Editing a nanobody against a talin F0 domain

The target is a talin N-terminal F0 domain-containing protein from Bilateria, and the sequence may cover just one domain of it.

Target: MVAITLDIVYQGKGVRKTMKFEPSNLVQDVIRIAKDKVGASGAAHDYGLIRLDEDPSKSYWLEGSKPLDYYLLRNNVNLHFYGFWVG

Starting nanobody: QVQLVESGGGLVQAEGSLRLSCLVSGDTSSIKSMGWYRQAPGKQREFVARIDFEGKIYYADSVRGRFTISKDNSKKTLYLQMGSLQPEDTAVYYCRLLGTGDYWGQGTQVTVSS

Folding the sequences together gives this model.
Amino acid sequence: MVAITLDIVYQGKGVRKTMKFEPSNLVQDVIRIAKDKVGASGAAHDYGLIRLDEDPSKSYWLEGSKPLDYYLLRNNVNLHFYGFWVG
Amino acid sequence: QVQLVESGGGLVQAEGSLRLSCLVSGDTSSIKSMGWYRQAPGKQREFVARIDFEGKIYYADSVRGRFTISKDNSKKTLYLQMGSLQPEDTAVYYCRLLGTGDYWGQGTQVTVSS
């Protein structure tokens, strides 16, 4: 399988990290790894990944139980790492 | 699965203040935004204030400068501080959570007497 390169953006610390994952990785595992890489201090289950769109109604959270390839992501897509209650 | 419980409504005299609370329980990992809406008798429900997932805050023009939306992350509670209240602010106030689903609380009544 070909690795997916994602651009993880964390506004809470002004951090942007390019990370490689397998298409079969579950989103919940991606969140746990990304949390450590971006230095977020909250519990992993309080964070999510959101794909933003210029039209806010088309923006969506990635579901933790889904593999990355469920979302048909292109390389270098920006995913925003965020937790409403944790920042 | 999310539940929202509003509290803090009541009767207050004009120019008074109230603070509404919305306690969130359930899955909080995928919140796109949270906010307050209100519905006065005989009117359609209208937007009051919202915080989005990046922390950006929006207000309806009718409440800007008088109302303040905020949150307490440790208590998973959304607040609406309402100041300089007028009879026109009389309404049922609803907490809304938009995430993977669209959730509404049961509402809390605010009545402002002249």

Every structure and binding outcome here is a computed prediction, with no experimental measurement behind it. Residues are numbered sequentially along each chain, not by an antibody scheme.

The starting design sits on an aromatic patch. Its CDR1 residues Ile31 and Met34 lie against the target's Phe84 and Trp85, while Ser30 meets the target's Trp61. In CDR2, Ile51 touches the target's Phe84, and Phe53 covers its Ile50, Leu52 and Tyr82. Framework residues Val24, Lys71, Asn73 and Lys76 gather around the target's Trp85, and Lys76 forms a salt bridge with its Asp46. All edits are to the binder, and each mutant is compared with the parent sequence, the best design up to that point.

1. The Ser29Asp/Glu54Gly mutant's affinity probably stays level with the starting design's, which remains the parent sequence. Ser29 in CDR1 and Glu54 in CDR2 only graze the target, so there may be little to lose. Asp29 finds no lasting partner, Gly54 brushes the target's Gln11 and Tyr82, and binder Phe53 loses its backbone hydrogen bond to that tyrosine.

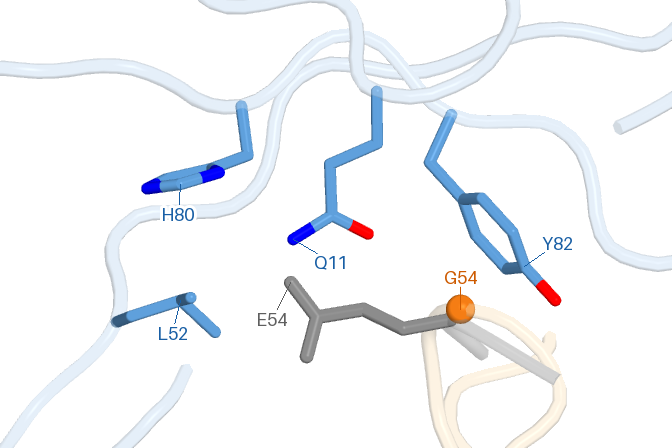
Glu54Gly near target Gln11, Leu52, His80 and Tyr82, with the old side chain gray, the new one orange and target residues blue. These views use one predicted model apiece and draw its polar contacts as dashes; some don't hold up in repeat predictions, and the text doesn't count them.

2. Our model suggests that Ser30Arg/Phe53Tyr does not affect recognition of the target, and the parent sequence stays. The edits put a long cation where serine meets the target's Trp61 and add a hydroxyl to the ring covering its Ile50, Leu52 and Tyr82. The mutant cannot be placed reliably, so its contacts are unknown.

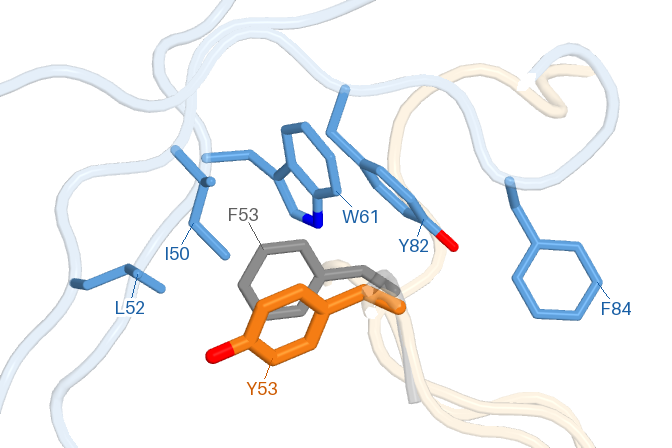
Phe53Tyr with target Ile50, Leu52, Trp61, Tyr82 and Phe84.

3. The binder with Lys32Tyr/Leu98Asp is predicted to outbind the parent sequence and replaces it. Lys32 in CDR1 only skims the target, whereas Tyr32 nestles against its Ile50, Tyr60 and Trp61 and hydrogen bonds to the Trp61 backbone. Binder Phe53 now also reaches Trp61, and Glu54 contacts and hydrogen bonds to the target's Tyr82, although Phe53 loses its backbone bond there. Position 98 in CDR3 stays out of regular contact. A ring suited to this aromatic surface is the likelier cause, but the edits are not tested separately.

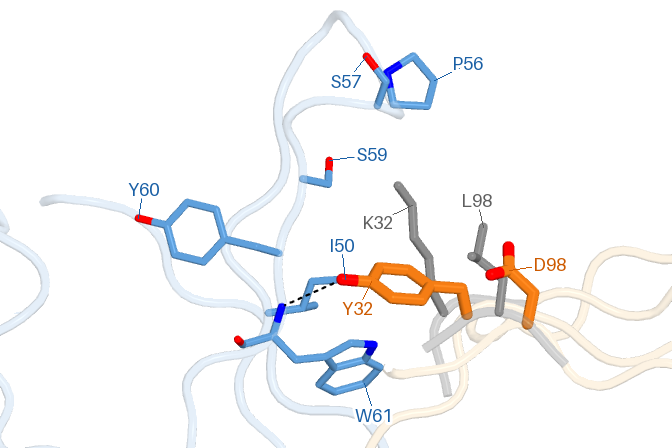
Lys32Tyr/Leu98Asp with target Ile50, Ser59, Tyr60 and Trp61.

4. The computed binding call for Ser29Glu/Tyr32Ile is a loss, and the mutant is dropped. No dependable pose emerges. Isoleucine has neither the ring nor the hydroxyl that tyrosine offers the target around Trp61, which may explain the result, though the new charge at peripheral position 29 could contribute.

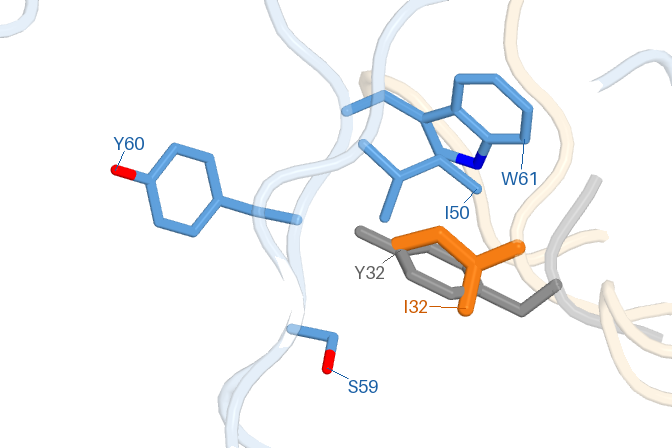
Tyr32Ile with target Ile50, Ser59, Tyr60 and Trp61.

5. The Tyr32Leu/Met34Leu mutant's affinity probably sinks below that of the parent sequence, which is kept. Its placement is uncertain. Leucine again removes the ring at 32, and at 34 it substitutes a branched chain for the flexible one touching the target's Phe84 and Trp85. Hydrophobicity alone seems insufficient for this pair of positions.

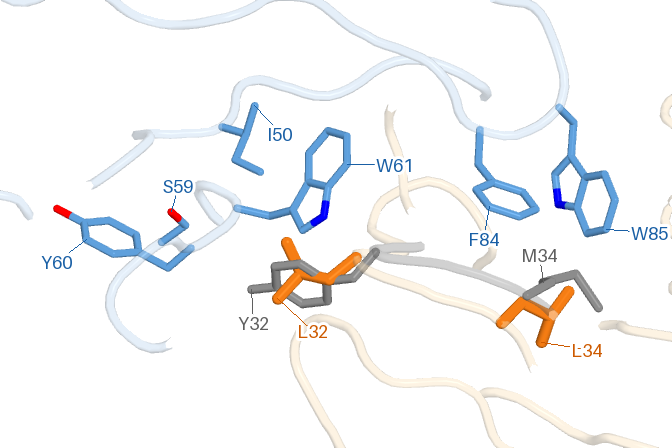
Tyr32Leu/Met34Leu with target Ile50, Tyr60, Trp61, Phe84 and Trp85.

6. Our model suggests that Ile31Arg/Ser33Gln severely hinders recognition of the target, so neither edit is kept. With no trustworthy pose, the reason is an inference: arginine brings charge and length where Ile31 fits against the target's Phe84 and Trp85. Glutamine also adds bulk where Ser33 just brushes that phenylalanine.

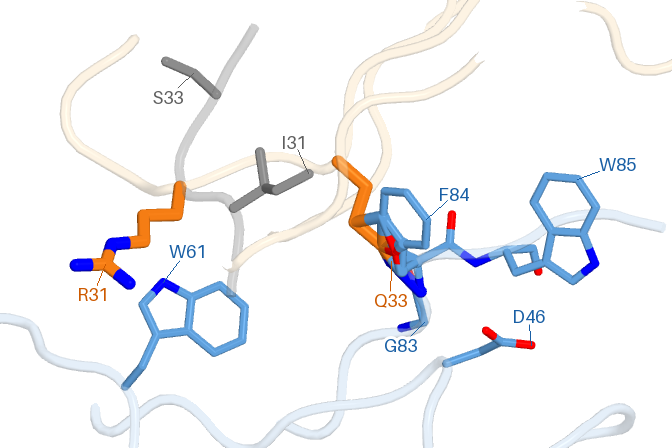
Ile31Arg/Ser33Gln with target Asp46, Trp61, Phe84 and Trp85.

7. The binder with Thr28Asn/Asp52Tyr is expected to underperform the parent sequence and is set aside. In the parent, Thr28 in CDR1 lightly touches the target's Trp85, and Asp52 in CDR2 its Phe84. These faint contacts do not explain the drop, and the mutant's own pose is unresolved.

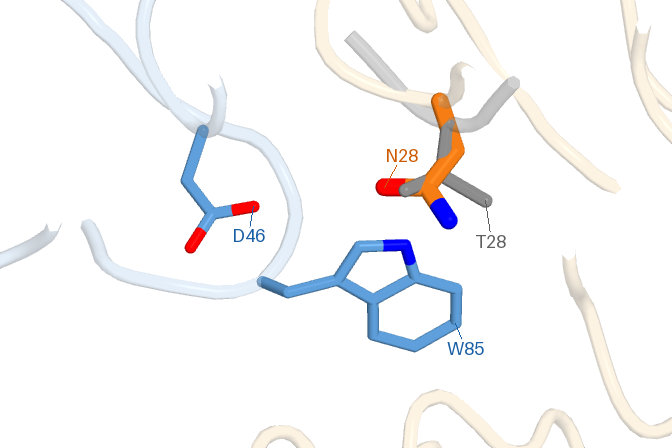
Thr28Asn with target Asp46 and Trp85.

8. The predicted call for Ser29His/Ile31Met is a loss, leaving the parent sequence in place. The model settles on no clear pose. Methionine is still nonpolar but may fit the target's Phe84 and Trp85 less snugly than branched isoleucine, while histidine adds a ring near the target's His45 and Tyr47.

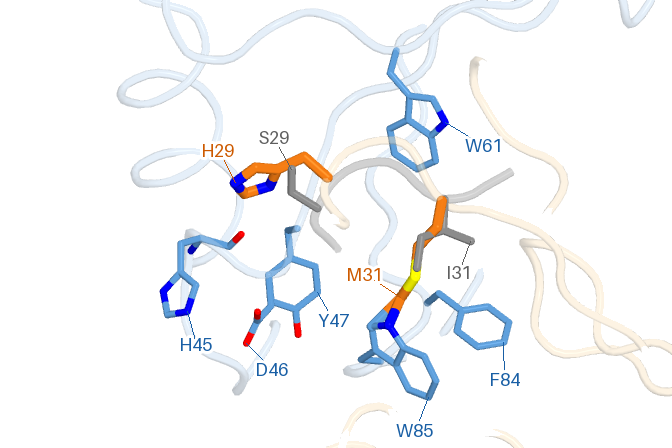
Ser29His/Ile31Met with target His45, Tyr47, Phe84 and Trp85.

9. The Ser29Ala/Ile51Met mutant's affinity probably rises above that of the parent sequence, and both edits carry forward. Ala29 skims the target's His45 and Tyr47 much as serine does, and Met51 rests on its Phe84 as isoleucine does. A flexible methionine might settle better against the ring, but the contacts show no clear cause.

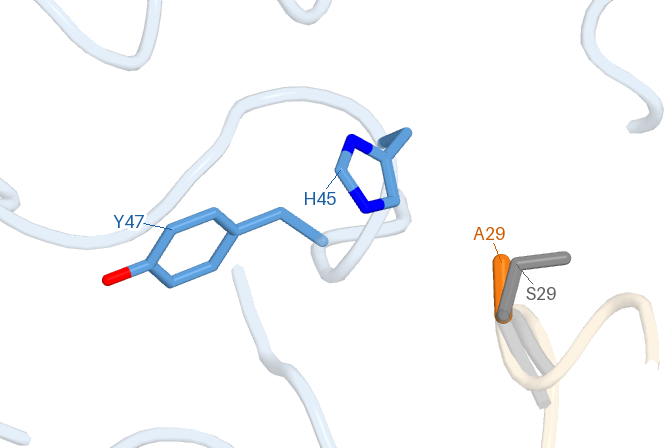
Ser29Ala with target His45 and Tyr47.

10. Our model suggests that Met51Leu/Glu54Ile greatly hinders recognition of the target, and the mutant is discarded. Leu51 still meets the target's Phe84, but Ile54 gives up both the hydrogen bond and the packing that glutamate makes with its Tyr82. Glycine at 54 is tolerated in mutant 1, before those contacts form, so their loss is a plausible cause here.

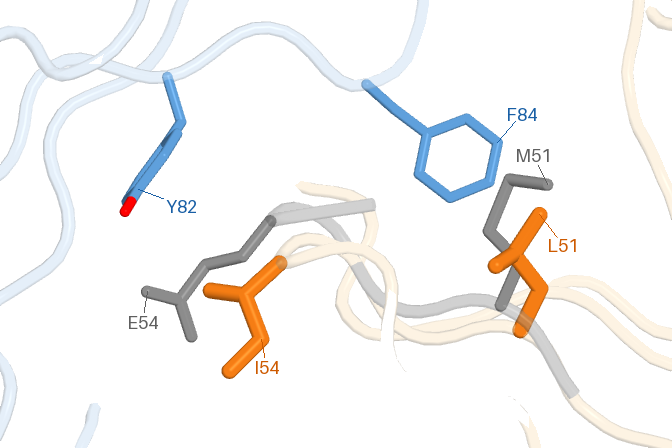
Met51Leu/Glu54Ile with target Tyr82 and Phe84.

11. The binder with Ser30Leu/Tyr32Phe is predicted to underperform the parent sequence, which stands. Leu30 still touches the target's Trp61. Phe32 keeps tyrosine's neighbours and adds the target's Ser59, but the hydrogen bond to the Trp61 backbone disappears, and binder Thr28 slips off the target's Trp85. This hints that tyrosine's hydroxyl matters along with its ring.

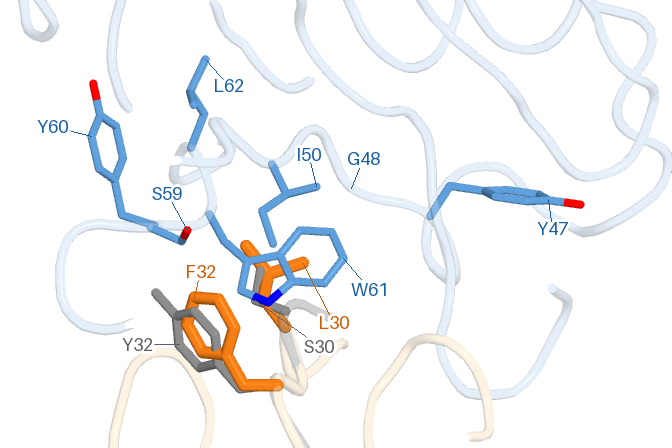
Ser30Leu/Tyr32Phe with target Ile50, Ser59, Tyr60 and Trp61.

12. The modelled binding call for Ile31Met/Tyr32Ser is a large loss, so the parent sequence is retained. Met31 holds the target's Phe84 but not its Trp85. Ser32 hydrogen bonds to the target's Trp61 yet provides none of tyrosine's packing. Binder Met34 leaves Phe84, and Thr28 trades packing against Trp85 for a hydrogen bond. Polar contacts apparently cannot replace so much nonpolar surface.

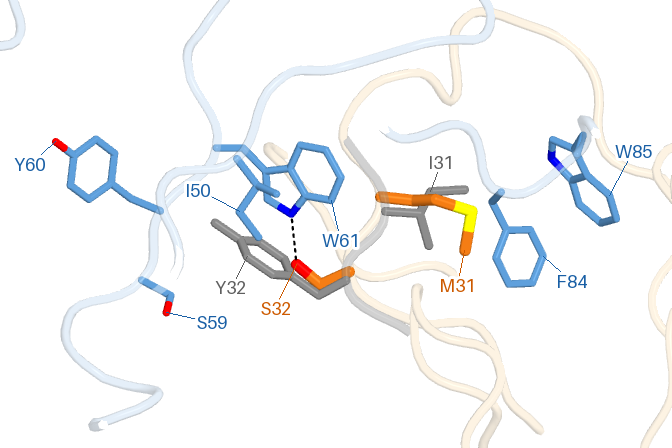
Ile31Met/Tyr32Ser with target Ile50, Tyr60, Trp61, Phe84 and Trp85.

13. The Thr28His/Asp52Trp mutant's affinity probably sinks far below that of the parent sequence, and it goes no further. His28 abandons the target's Trp85, and Trp52, for all its size, only grazes the target's Phe84. Binder Met51 loses Phe84 and Glu54 loses the target's Tyr82, despite new backbone-mediated hydrogen bonds from Phe53 and Asn73. A bulky ring at 52 may unsettle CDR2, which would also fit mutant 7.

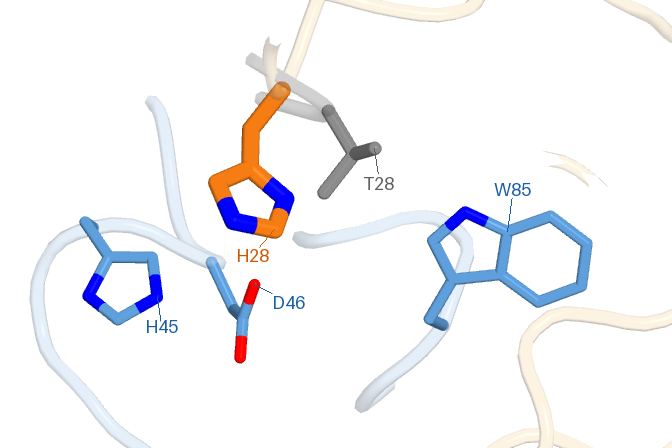
Thr28His with target His45, Asp46 and Trp85.

14. Our model suggests that Met34Ile/Met51Ile leaves recognition of the target about the same, so the parent sequence stays. Both isoleucines touch the target's Phe84, though position 34 no longer reaches its Trp85 and binder Glu54 loses its hydrogen bond to the target's Tyr82. Either those two contacts are dispensable or something else offsets them.

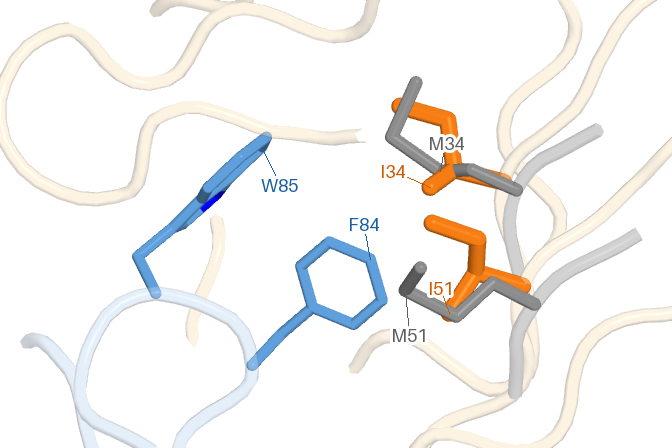
Met34Ile/Met51Ile with target Phe84 and Trp85.

15. The binder with Ser30Ile/Met34Trp is expected to fall well short of the parent sequence and is not kept. Ile30 adds a backbone hydrogen bond to the target's Trp61, Trp34 touches only its Phe84, and binder Thr28 and Phe53 pick up contacts. However, Ile31 loses the target's Trp85, and Tyr32 loses both the target's Tyr60 and its own bond to the Trp61 backbone. The larger side chains probably displace CDR1.

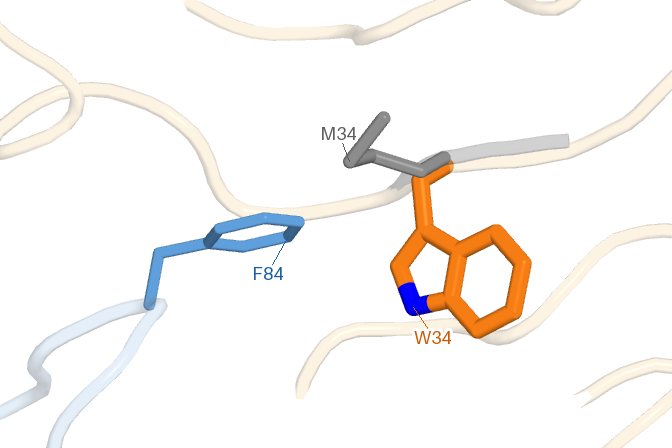
Met34Trp with target Phe84, the old binder laid onto the new pose.

16. The computed call for Ile31Gln/Tyr32Trp is a large loss, and the parent sequence is unchanged. Gln31 keeps the target's Phe84 and Trp85 and even hydrogen bonds to the latter. Trp32 covers tyrosine's patch but lacks its bond to the target's Trp61 backbone, while binder Phe53 and Glu54 lose packing against Trp61 and Tyr82, respectively. Burying a polar amide and fitting a larger ring may both be costly.

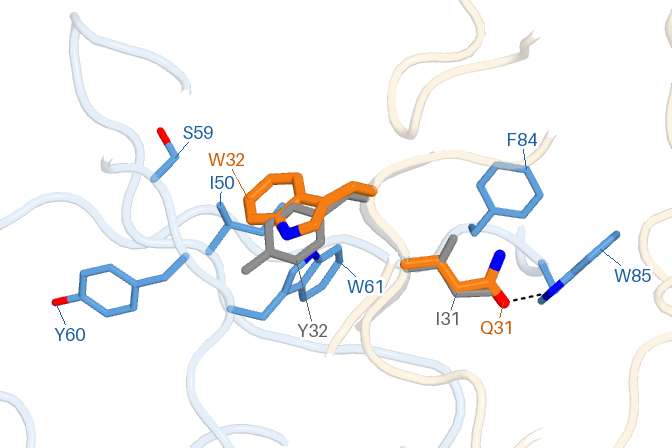
Ile31Gln/Tyr32Trp with target Ile50, Tyr60, Trp61, Phe84 and Trp85.

17. The Ser30Asn/Ile31Ala mutant's affinity probably drops far below that of the parent sequence, so it is rejected. Asn30 stays against the target's Trp61, but little Ala31 reaches only its Phe84, not Trp85. Binder Tyr32 loses the target's Tyr60 and the backbone bond, and Phe53 leaves Trp61. New contacts from binder Phe53 and Thr100 do not make up for this, suggesting that Ile31 helps seat the whole loop.

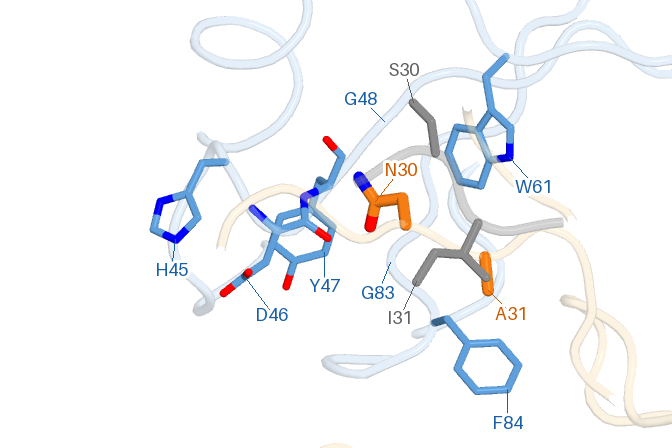
Ser30Asn/Ile31Ala with target Tyr47, Trp61 and Phe84.

18. Our model suggests that Met34Ile/Gly99Ser enhances recognition of the target, and both edits are kept. Ile34 retains the target's Phe84 while releasing its Trp85, and binder Thr28 switches from packing against that tryptophan to hydrogen bonding with it. Position 99 in CDR3 makes no lasting contact before or after. Serine might stiffen that loop, but the contacts leave the gain unexplained, and mutant 14 does not isolate either edit because it also changes position 51.

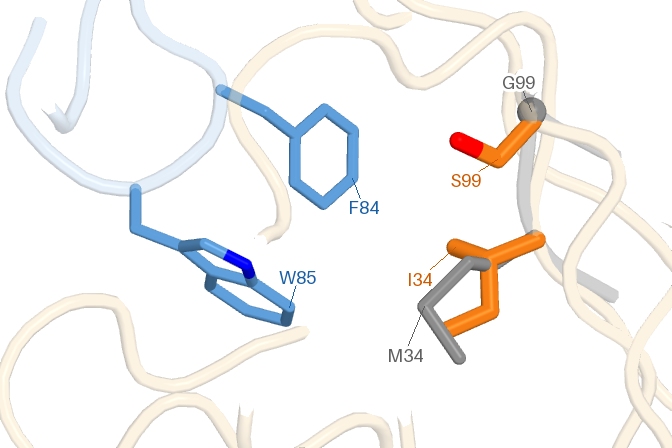
Met34Ile/Gly99Ser with target Phe84 and Trp85.

The best design overall is mutant 18, carrying Ser29Ala/Lys32Tyr/Met34Ile/Ile51Met/Leu98Asp/Gly99Ser. It is predicted to bind far better than the start, with moderate confidence in the modelled interface.

Final nanobody: QVQLVESGGGLVQAEGSLRLSCLVSGDTASIYSIGWYRQAPGKQREFVARMDFEGKIYYADSVRGRFTISKDNSKKTLYLQMGSLQPEDTAVYYCRLDSTGDYWGQGTQVTVSS

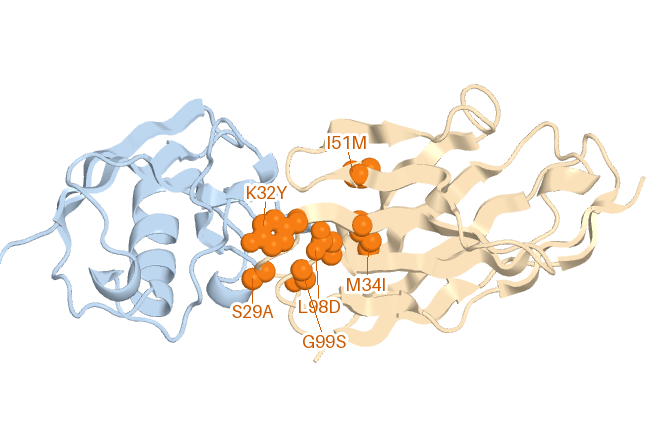
The final complex, with the target pale blue, the binder pale orange and side chains that differ from the start as orange spheres.

The predictions favor a binder that fits the target's aromatic residues closely, though paired edits make each position's role an inference. Tyrosine at binder position 32 offers a ring for the target's Ile50, Tyr60 and Trp61, plus a backbone hydrogen bond. Isoleucine at 31 spans the target's Phe84 and Trp85, and medium nonpolar side chains, isoleucine at 34 and methionine at 51, support Phe84. Binder Phe53 and Glu54 hold the target's Tyr82. The untested framework contacts persist around the target's Trp85, as does the salt bridge from Lys76 to its Asp46.

The predictions also favor keeping binder positions 28 to 30 small. They argue against replacing Ile31 or Tyr32, against bulky rings at 34 or 52, and against isoleucine at 54. Extra hydrogen bonds are no sign of improvement when they come at the expense of the fit around Ile31 and Tyr32.